# Side-chain replacements in a minibinder against GldH

The target was the gliding motility lipoprotein GldH from Bacteroidota: MKRVLPFFALLLLFSCNKNEIFRETLKDFPENRWKTADAQTITIIIEEDIASADINLQFSHVLDPQYTVVPLVVELTSPDGKKEMLYPYLYLKDAENKSLSDCAGDVCDLIIPIKEHVKLAKGNYKLVVKNKFEGPYLPNVLALSVSVAKSK

The starting design was an 81-residue minibinder: QQQQRRRRRRRRREKQRRERELMREFNRKFQKKVEERIKEKHKEEGEEPPSLDDFDDEDLKIIQELQREMEPEFEEAQRQQ

The two are predicted to dock like this:
Amino acid sequence: MKRVLPFFALLLLFSCNKNEIFRETLKDFPENRWKTADAQTITIIIEEDIASADINLQFSHVLDPQYTVVPLVVELTSPDGKKEMLYPYLYLKDAENKSLSDCAGDVCDLIIPIKEHVKLAKGNYKLVVKNKFEGPYLPNVLALSVSVAKSK
Amino acid sequence: QQQQRRRRRRRRREKQRRERELMREFNRKFQKKVEERIKEKHKEEGEEPPSLDDFDDEDLKIIQELQREMEPEFEEAQRQQ
């Protein structure tokens, strides 16, 4: 009689998301439009000091957008009030016009780094982002997510 | 047969990981260059780098100019990947 899996091994409730400590998704894009005048704000909640963390931005969009690149401007405010300006750049298609996003059906996701291997203090970080698309709004936008994970 | 499908999936995941790493390197380089030029512009005016509310069309032009300068370099790196 052979037991492949001992009963105590089933009680391990370790999360495979152990490294991810924060995620928030903004989905309020009427008509899938993100106006260039509209800032998107996320409050990142850090419950304890983290020696090394990665902050990533996830941009969700409709399949085959009619743009290849989107400049972003990000203001990150630390719990002590210190502000840092970041200029991430969404690169959606390569030189061969192939999508750089991960697509499943009509929904695509592009993940880019904002900060890597940074020390994060306990407290709230305010992240504010605007897009600098050359028009009154960025079309085909489904969601914008921010994630924080402990660095490997 | 099944082993060959696993090897093909592994190669695809490895290629996707390398493409993501190339994009991260490009974004880091791009962000650094933008930051440097915006700081230089505002330093010449005796000012701190702009907050989100103070970001103007001249700052945006810096981003757009750098995009045009760096896009061929990124596209070439992708071809050599």

The site lay across the target's strands and adjoining loops, around three tyrosines, Y87, Y89 and Y91. The binder's first helix ran along all three, its connecting loop rested near target V73 and M85, and its second helix stretched from target K132 to A95.

All structures and binding outcomes described here were predicted by computation, and none was measured experimentally. Each variant carried one replacement in the best design so far and was compared with that design.

## Q31->F

Predicted binding was far weaker with Q31->F. The glutamine, in the first helix, had rested against target Y87 and P88. With phenylalanine the binder could not be placed reliably, perhaps because the rigid ring did not fit there.

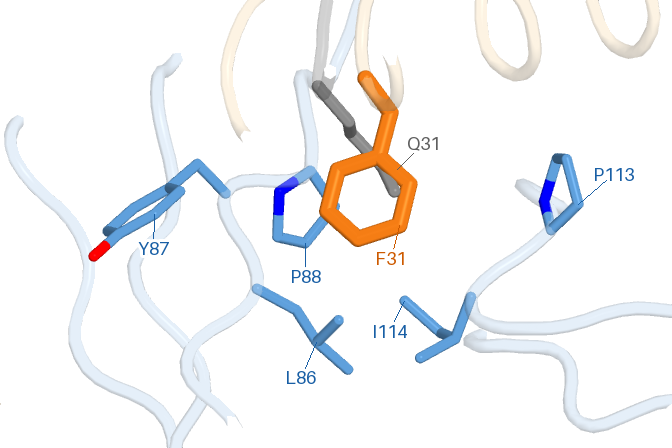
Q31->F near target Y87, P88 and P113, with the old side chain gray, the new one orange and target residues blue. Dashes in these pictures mark polar contacts in a single prediction; some don't hold up in repeat predictions, and the text doesn't count them.

## L60->H

L60->H, in the second helix, left computed binding about the same and was not kept. Histidine lay against target K132 as leucine had and added a hydrogen bond to it, with no evident net benefit.

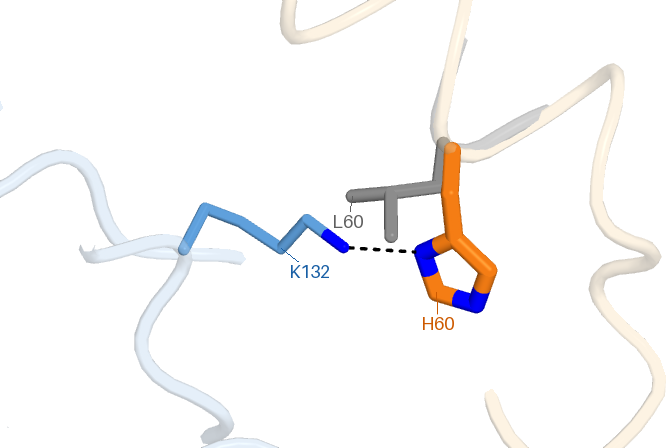
L60->H beside target K132.

## Q67->K

The calculation disfavored Q67->K in the second helix. Both side chains touched target V69 and Y89, but lysine lost the hydrogen bond to Y89. The cost may have come from placing a charge against these largely nonpolar neighbors.

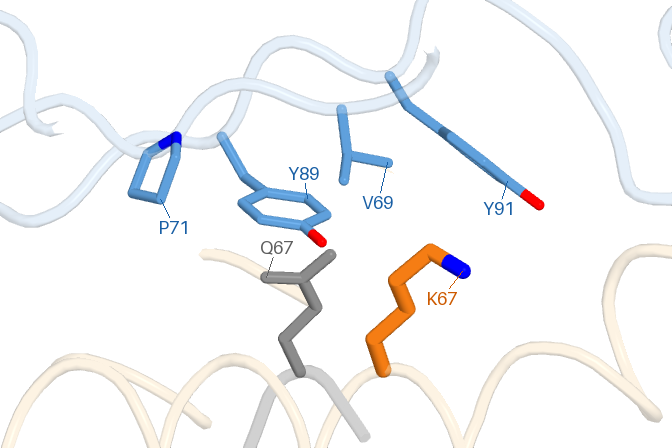
Q67->K with target V69, P71, Y89 and Y91.

## N27->Q

The predicted effect of N27->Q was neutral, and asparagine stayed. The longer amide preserved the hydrogen bond from the first helix to the backbone of target Y89 and also reached target P113. Either amide appeared able to serve this backbone site.

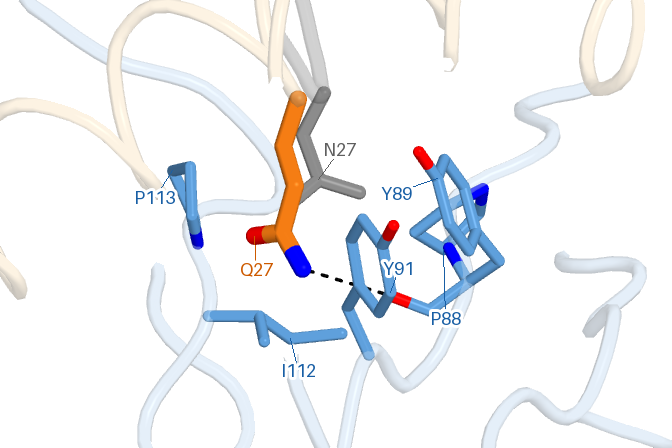
N27->Q near target Y89, I112 and P113.

## Q31->W

Computed binding fell sharply with Q31->W. Where glutamine had fitted against target Y87 and P88, tryptophan left no dependable model of the complex. Together with phenylalanine, this suggested too little room for an aromatic ring.

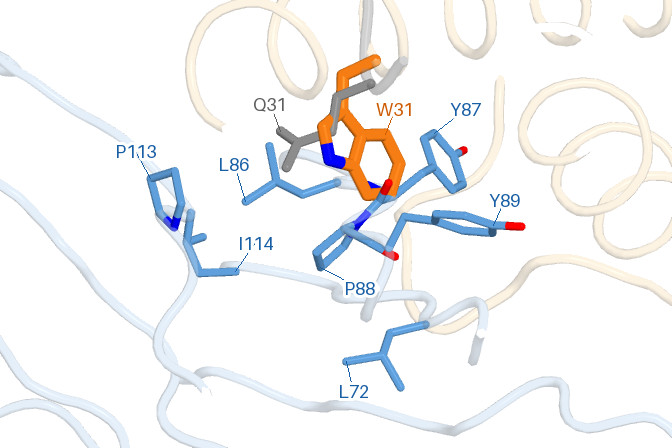
Q31->W overlaid on the earlier pose, near target Y87, P88 and P113.

## L60->K

L60->K was expected to hurt binding. Leucine had lain against target K132, whereas the variant's position on the target was uncertain. Repulsion between two lysines was a plausible cause, consistent with the tolerance of mostly uncharged histidine.

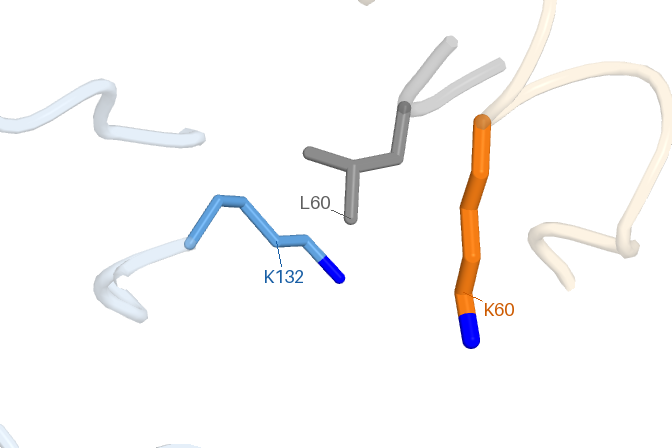
L60->K beside target K132.

## S51->T

Predicted binding was far stronger with S51->T, and this variant became the best design so far. Serine and threonine alike only grazed target E75 and M85, so the contacts did not explain the gain. The branched threonine may have steadied the binder's loop just before L52.

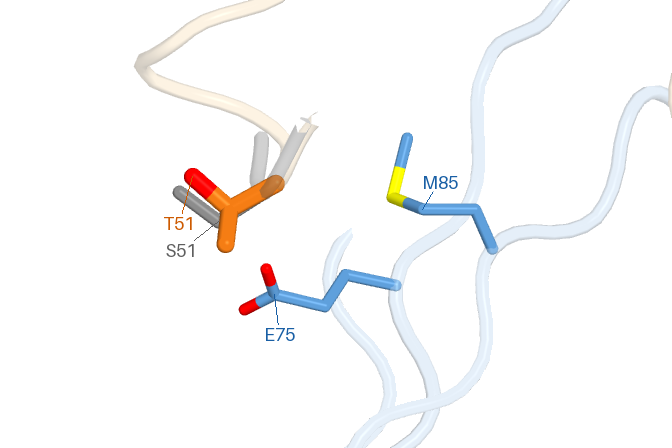
S51->T near target E75 and M85.

## L52->K

The predicted effect of L52->K was strongly negative. This loop leucine had nestled among target V73, E75, M85, V128 and K130, with its backbone hydrogen-bonded to that E75. Lysine gave no reliable binding arrangement, probably because a charge suited this largely hydrophobic patch poorly.

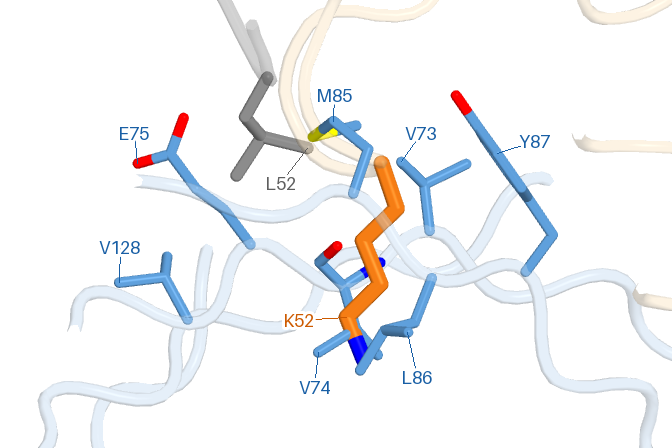
L52->K overlaid on the earlier pose, among target V73, E75, M85 and V128.

## N27->L

Computed binding went down with N27->L. Leucine touched target Y89, Y91 and I112, but its side chain could not reproduce asparagine's hydrogen bond to the Y89 backbone. Since glutamine had kept that bond and been tolerated, the polar link seemed worth more than nonpolar contact.

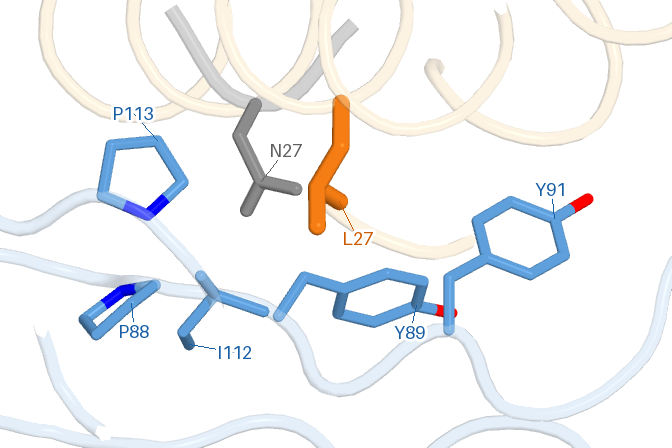
N27->L near target Y89, Y91 and I112.

## Q64->K

The calculation favored Q64->K, which was carried forward with T51. In the best design so far, this second-helix glutamine had no stable partner. Lysine formed a salt bridge with target E134, and that pairing of opposite charges probably contributed to the gain. Elsewhere, binder R24 acquired a hydrogen bond to target N56.

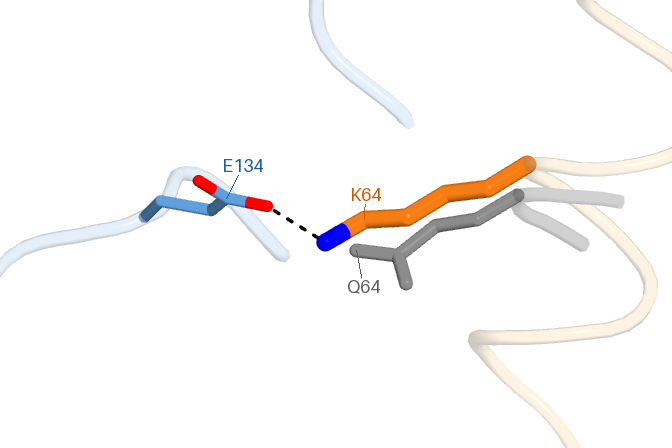
Q64->K beside target E134.

## Q67->G

Computed binding went up with Q67->G, and it joined the retained replacements. Glycine gave up the hydrogen bond to target Y89 and hardly touched that residue. Nearby, however, binder I63 reached target Y87, binder K64 settled against target E134, and the backbone of binder E71 bonded to target Y91.

Although glycine usually destabilizes a helix, removing the side chain may have let this one sit closer. The result also suggested that the lost hydrogen bond alone had not explained the lysine variant at this position.

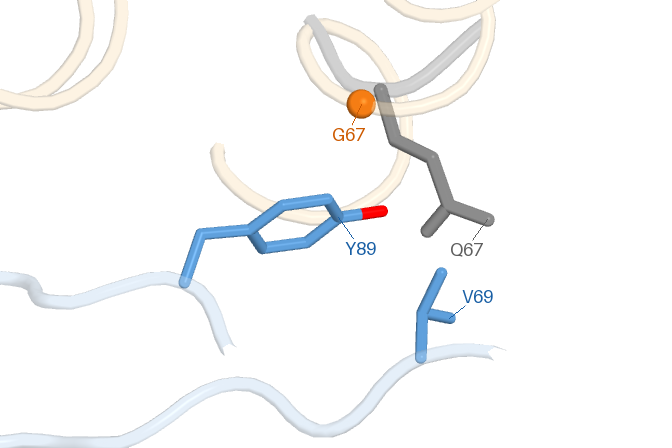
Q67->G near target V69 and Y89.

## E71->Y

E71->Y was strongly disfavored by the calculation. The second-helix glutamate had lain against target Y89 and Y91, hydrogen-bonding to the first through its side chain and to the second through its backbone. Tyrosine touched target V69 and Y91 and bonded to the backbone of target K93, but lost both original bonds. Its ring may have disturbed the fit around the target's tyrosines.

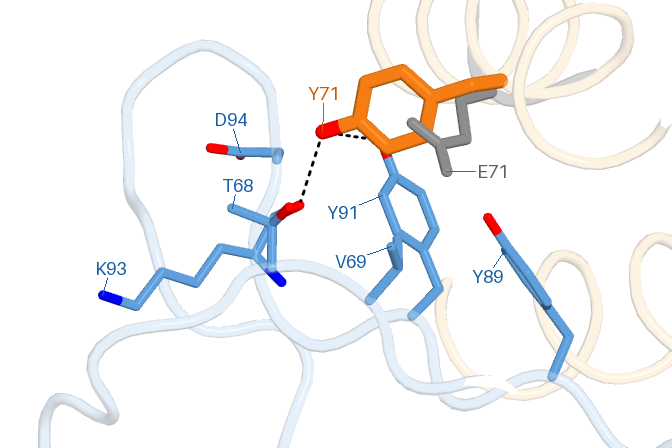
E71->Y among target V69, Y89, Y91 and K93.

## Q2->E

Predicted binding was essentially unchanged by Q2->E, which was not adopted. Neither residue, at the beginning of the first helix, made lasting contact with the target, so the new charge had no apparent partner there.

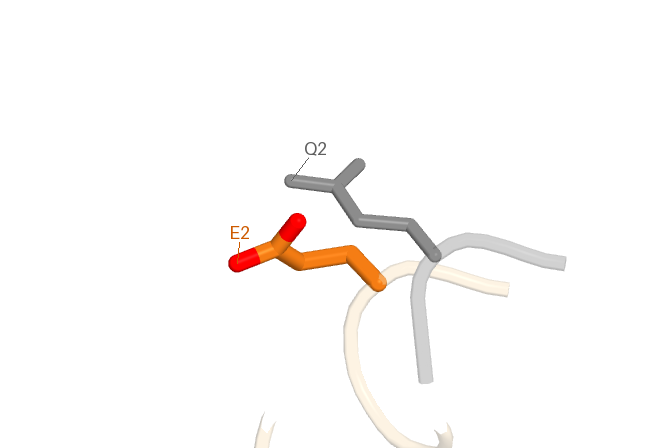
Q2->E, with no target residue close enough to be drawn.

## F55->Y

F55->Y had a negative predicted effect. The loop phenylalanine had contacted target V73, Y87 and K132. Tyrosine exchanged K132 for M85 and hydrogen-bonded to Y87, while binder D53 gained a salt bridge to target K130 and binder L60 lost target P71. These mixed changes did not clearly explain the decline, though partly burying a hydroxyl can be costly.

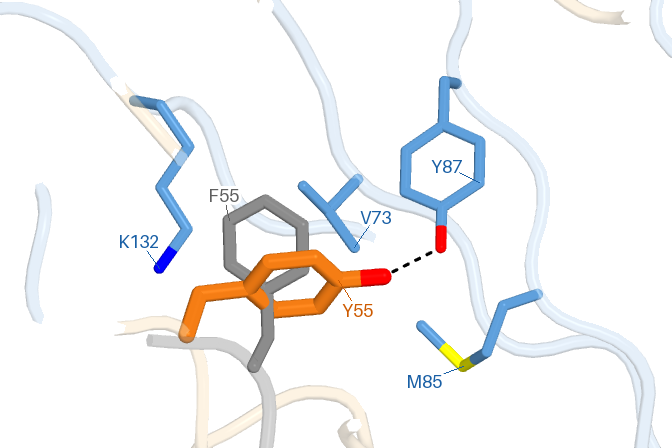
F55->Y among target V73, M85, Y87 and K132.

## E75->R

Predicted binding was weaker with E75->R in the binder's second helix. Glutamate had hydrogen-bonded to target Y91 and the backbone of target A95. Arginine still touched both but bonded instead to the backbone of target K93 and D94. The longer side chain may have shifted the binder, since its first helix lost contacts with target N56, L100 and I112.

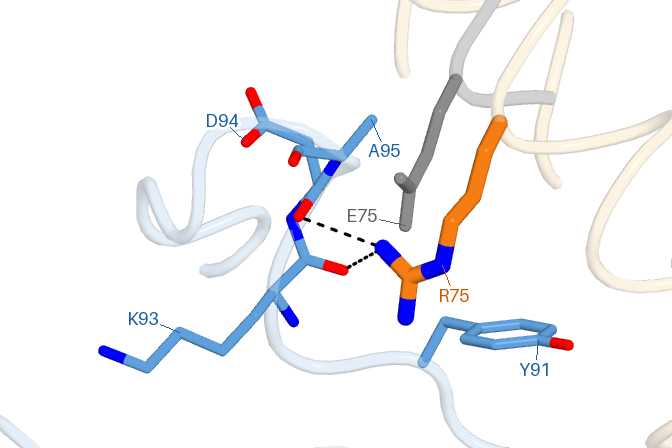
Binder E75->R near target Y91, K93, D94 and A95.

## Q31->N

The calculation was indifferent to Q31->N, so glutamine remained. It had touched target Y87 and P88 and bonded to the backbone of target P113. Asparagine instead touched target L86 and bonded to the Y87 backbone. Both amides thus found a backbone partner where the aromatic replacements had fared badly.

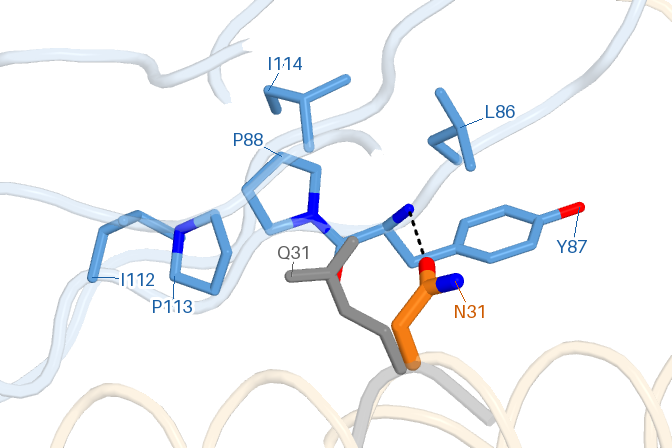
Q31->N near target L86, Y87, P88 and P113.

## F74->W

F74->W lowered computed binding. Phenylalanine, in the second helix, had spanned target Y91 and L100, whereas tryptophan kept only Y91. Binder M23 also lost target Y91, and binder F26 lost target Y89, suggesting that the larger ring disrupted the neighboring packing.

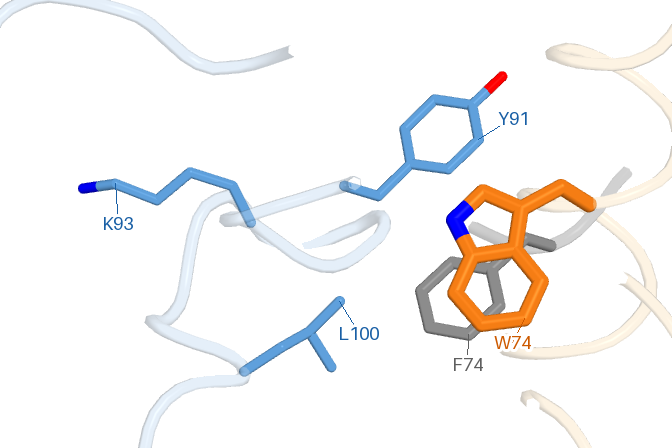
F74->W near target Y91, K93 and L100.

## E71->R

Computed binding held about level with E71->R, which was not retained. Despite its opposite charge, arginine preserved the contacts and hydrogen bonds with target Y89 and Y91, and it also touched target V69. Set beside the tyrosine variant, this implied that those bonds mattered more than the sign of the charge.

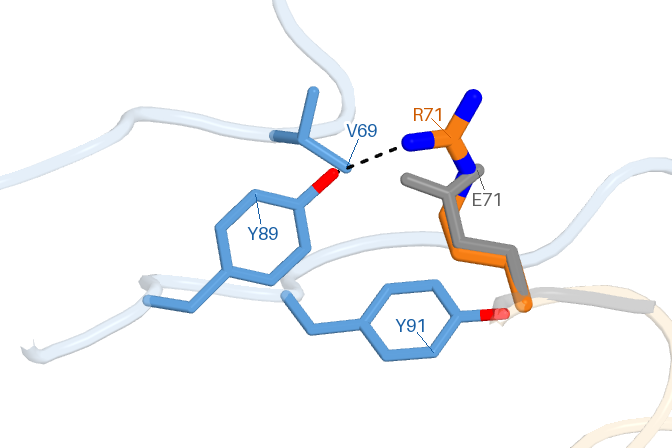
E71->R with target V69, Y89 and Y91.

## F26->P

F26->P was expected to hurt binding severely. Phenylalanine had lain against target Y89 and Y91, while proline made no consistent contact, and binder M23 lost target Y91 and L100. Proline both removed an aromatic surface and, lacking a backbone amide hydrogen, probably distorted the first helix. This variant could not separate the two effects.

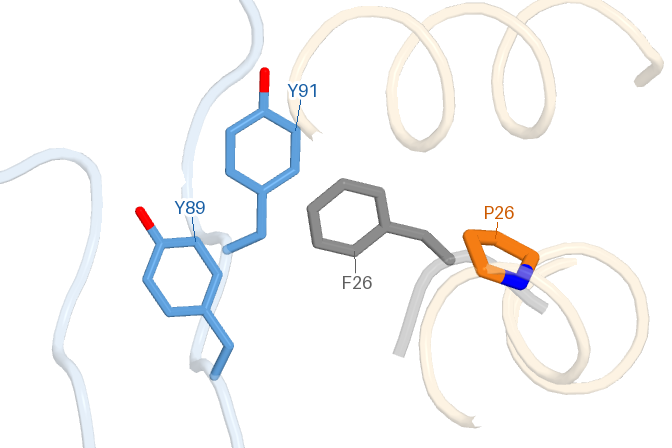
F26->P beside target Y89 and Y91.

## The design with S51->T, Q64->K and Q67->G

The best design overall combined these three replacements, and its predicted binding was far stronger than that of the starting design: QQQQRRRRRRRRREKQRRERELMREFNRKFQKKVEERIKEKHKEEGEEPPTLDDFDDEDLKIIKELGREMEPEFEEAQRQQ

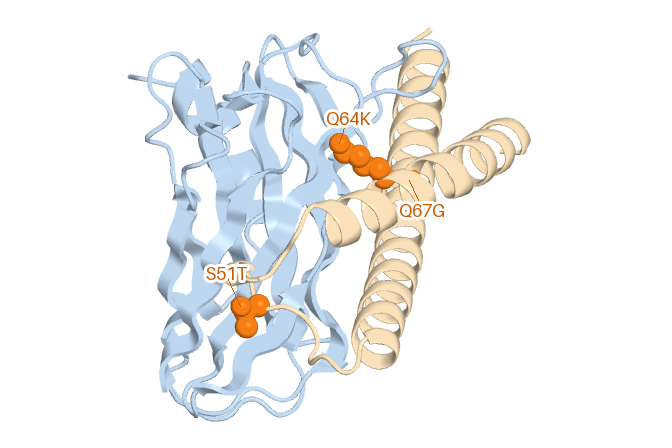
The whole complex, with the target pale blue, the binder pale orange and the replacements S51->T, Q64->K and Q67->G as orange spheres.

## What the predictions favored against GldH

The modelled interface rested on nonpolar packing around the target's tyrosines. Binder M23, F26, F30 and F74 covered target Y89 and Y91, while binder V34, I38, F55 and I63 met target Y87. In the binder's loop, the predictions favored leucine at 52 against target V73, M85 and V128, and strongly preferred threonine to serine at 51.

Among the binder's polar positions, they favored an amide at 27 and 31 to bond with the target backbone, lysine at 64 opposite target E134, and glutamate over arginine at 75. Position 71 accepted glutamate or arginine, both of which kept the bonds to target Y89 and Y91. At 67, glycine was preferred to either longer residue.

The calculation argued against aromatic rings at binder positions 31 and 71, lysine at 52, 60 or 67, leucine at 27, proline at 26, and enlarging the phenylalanines at 55 and 74.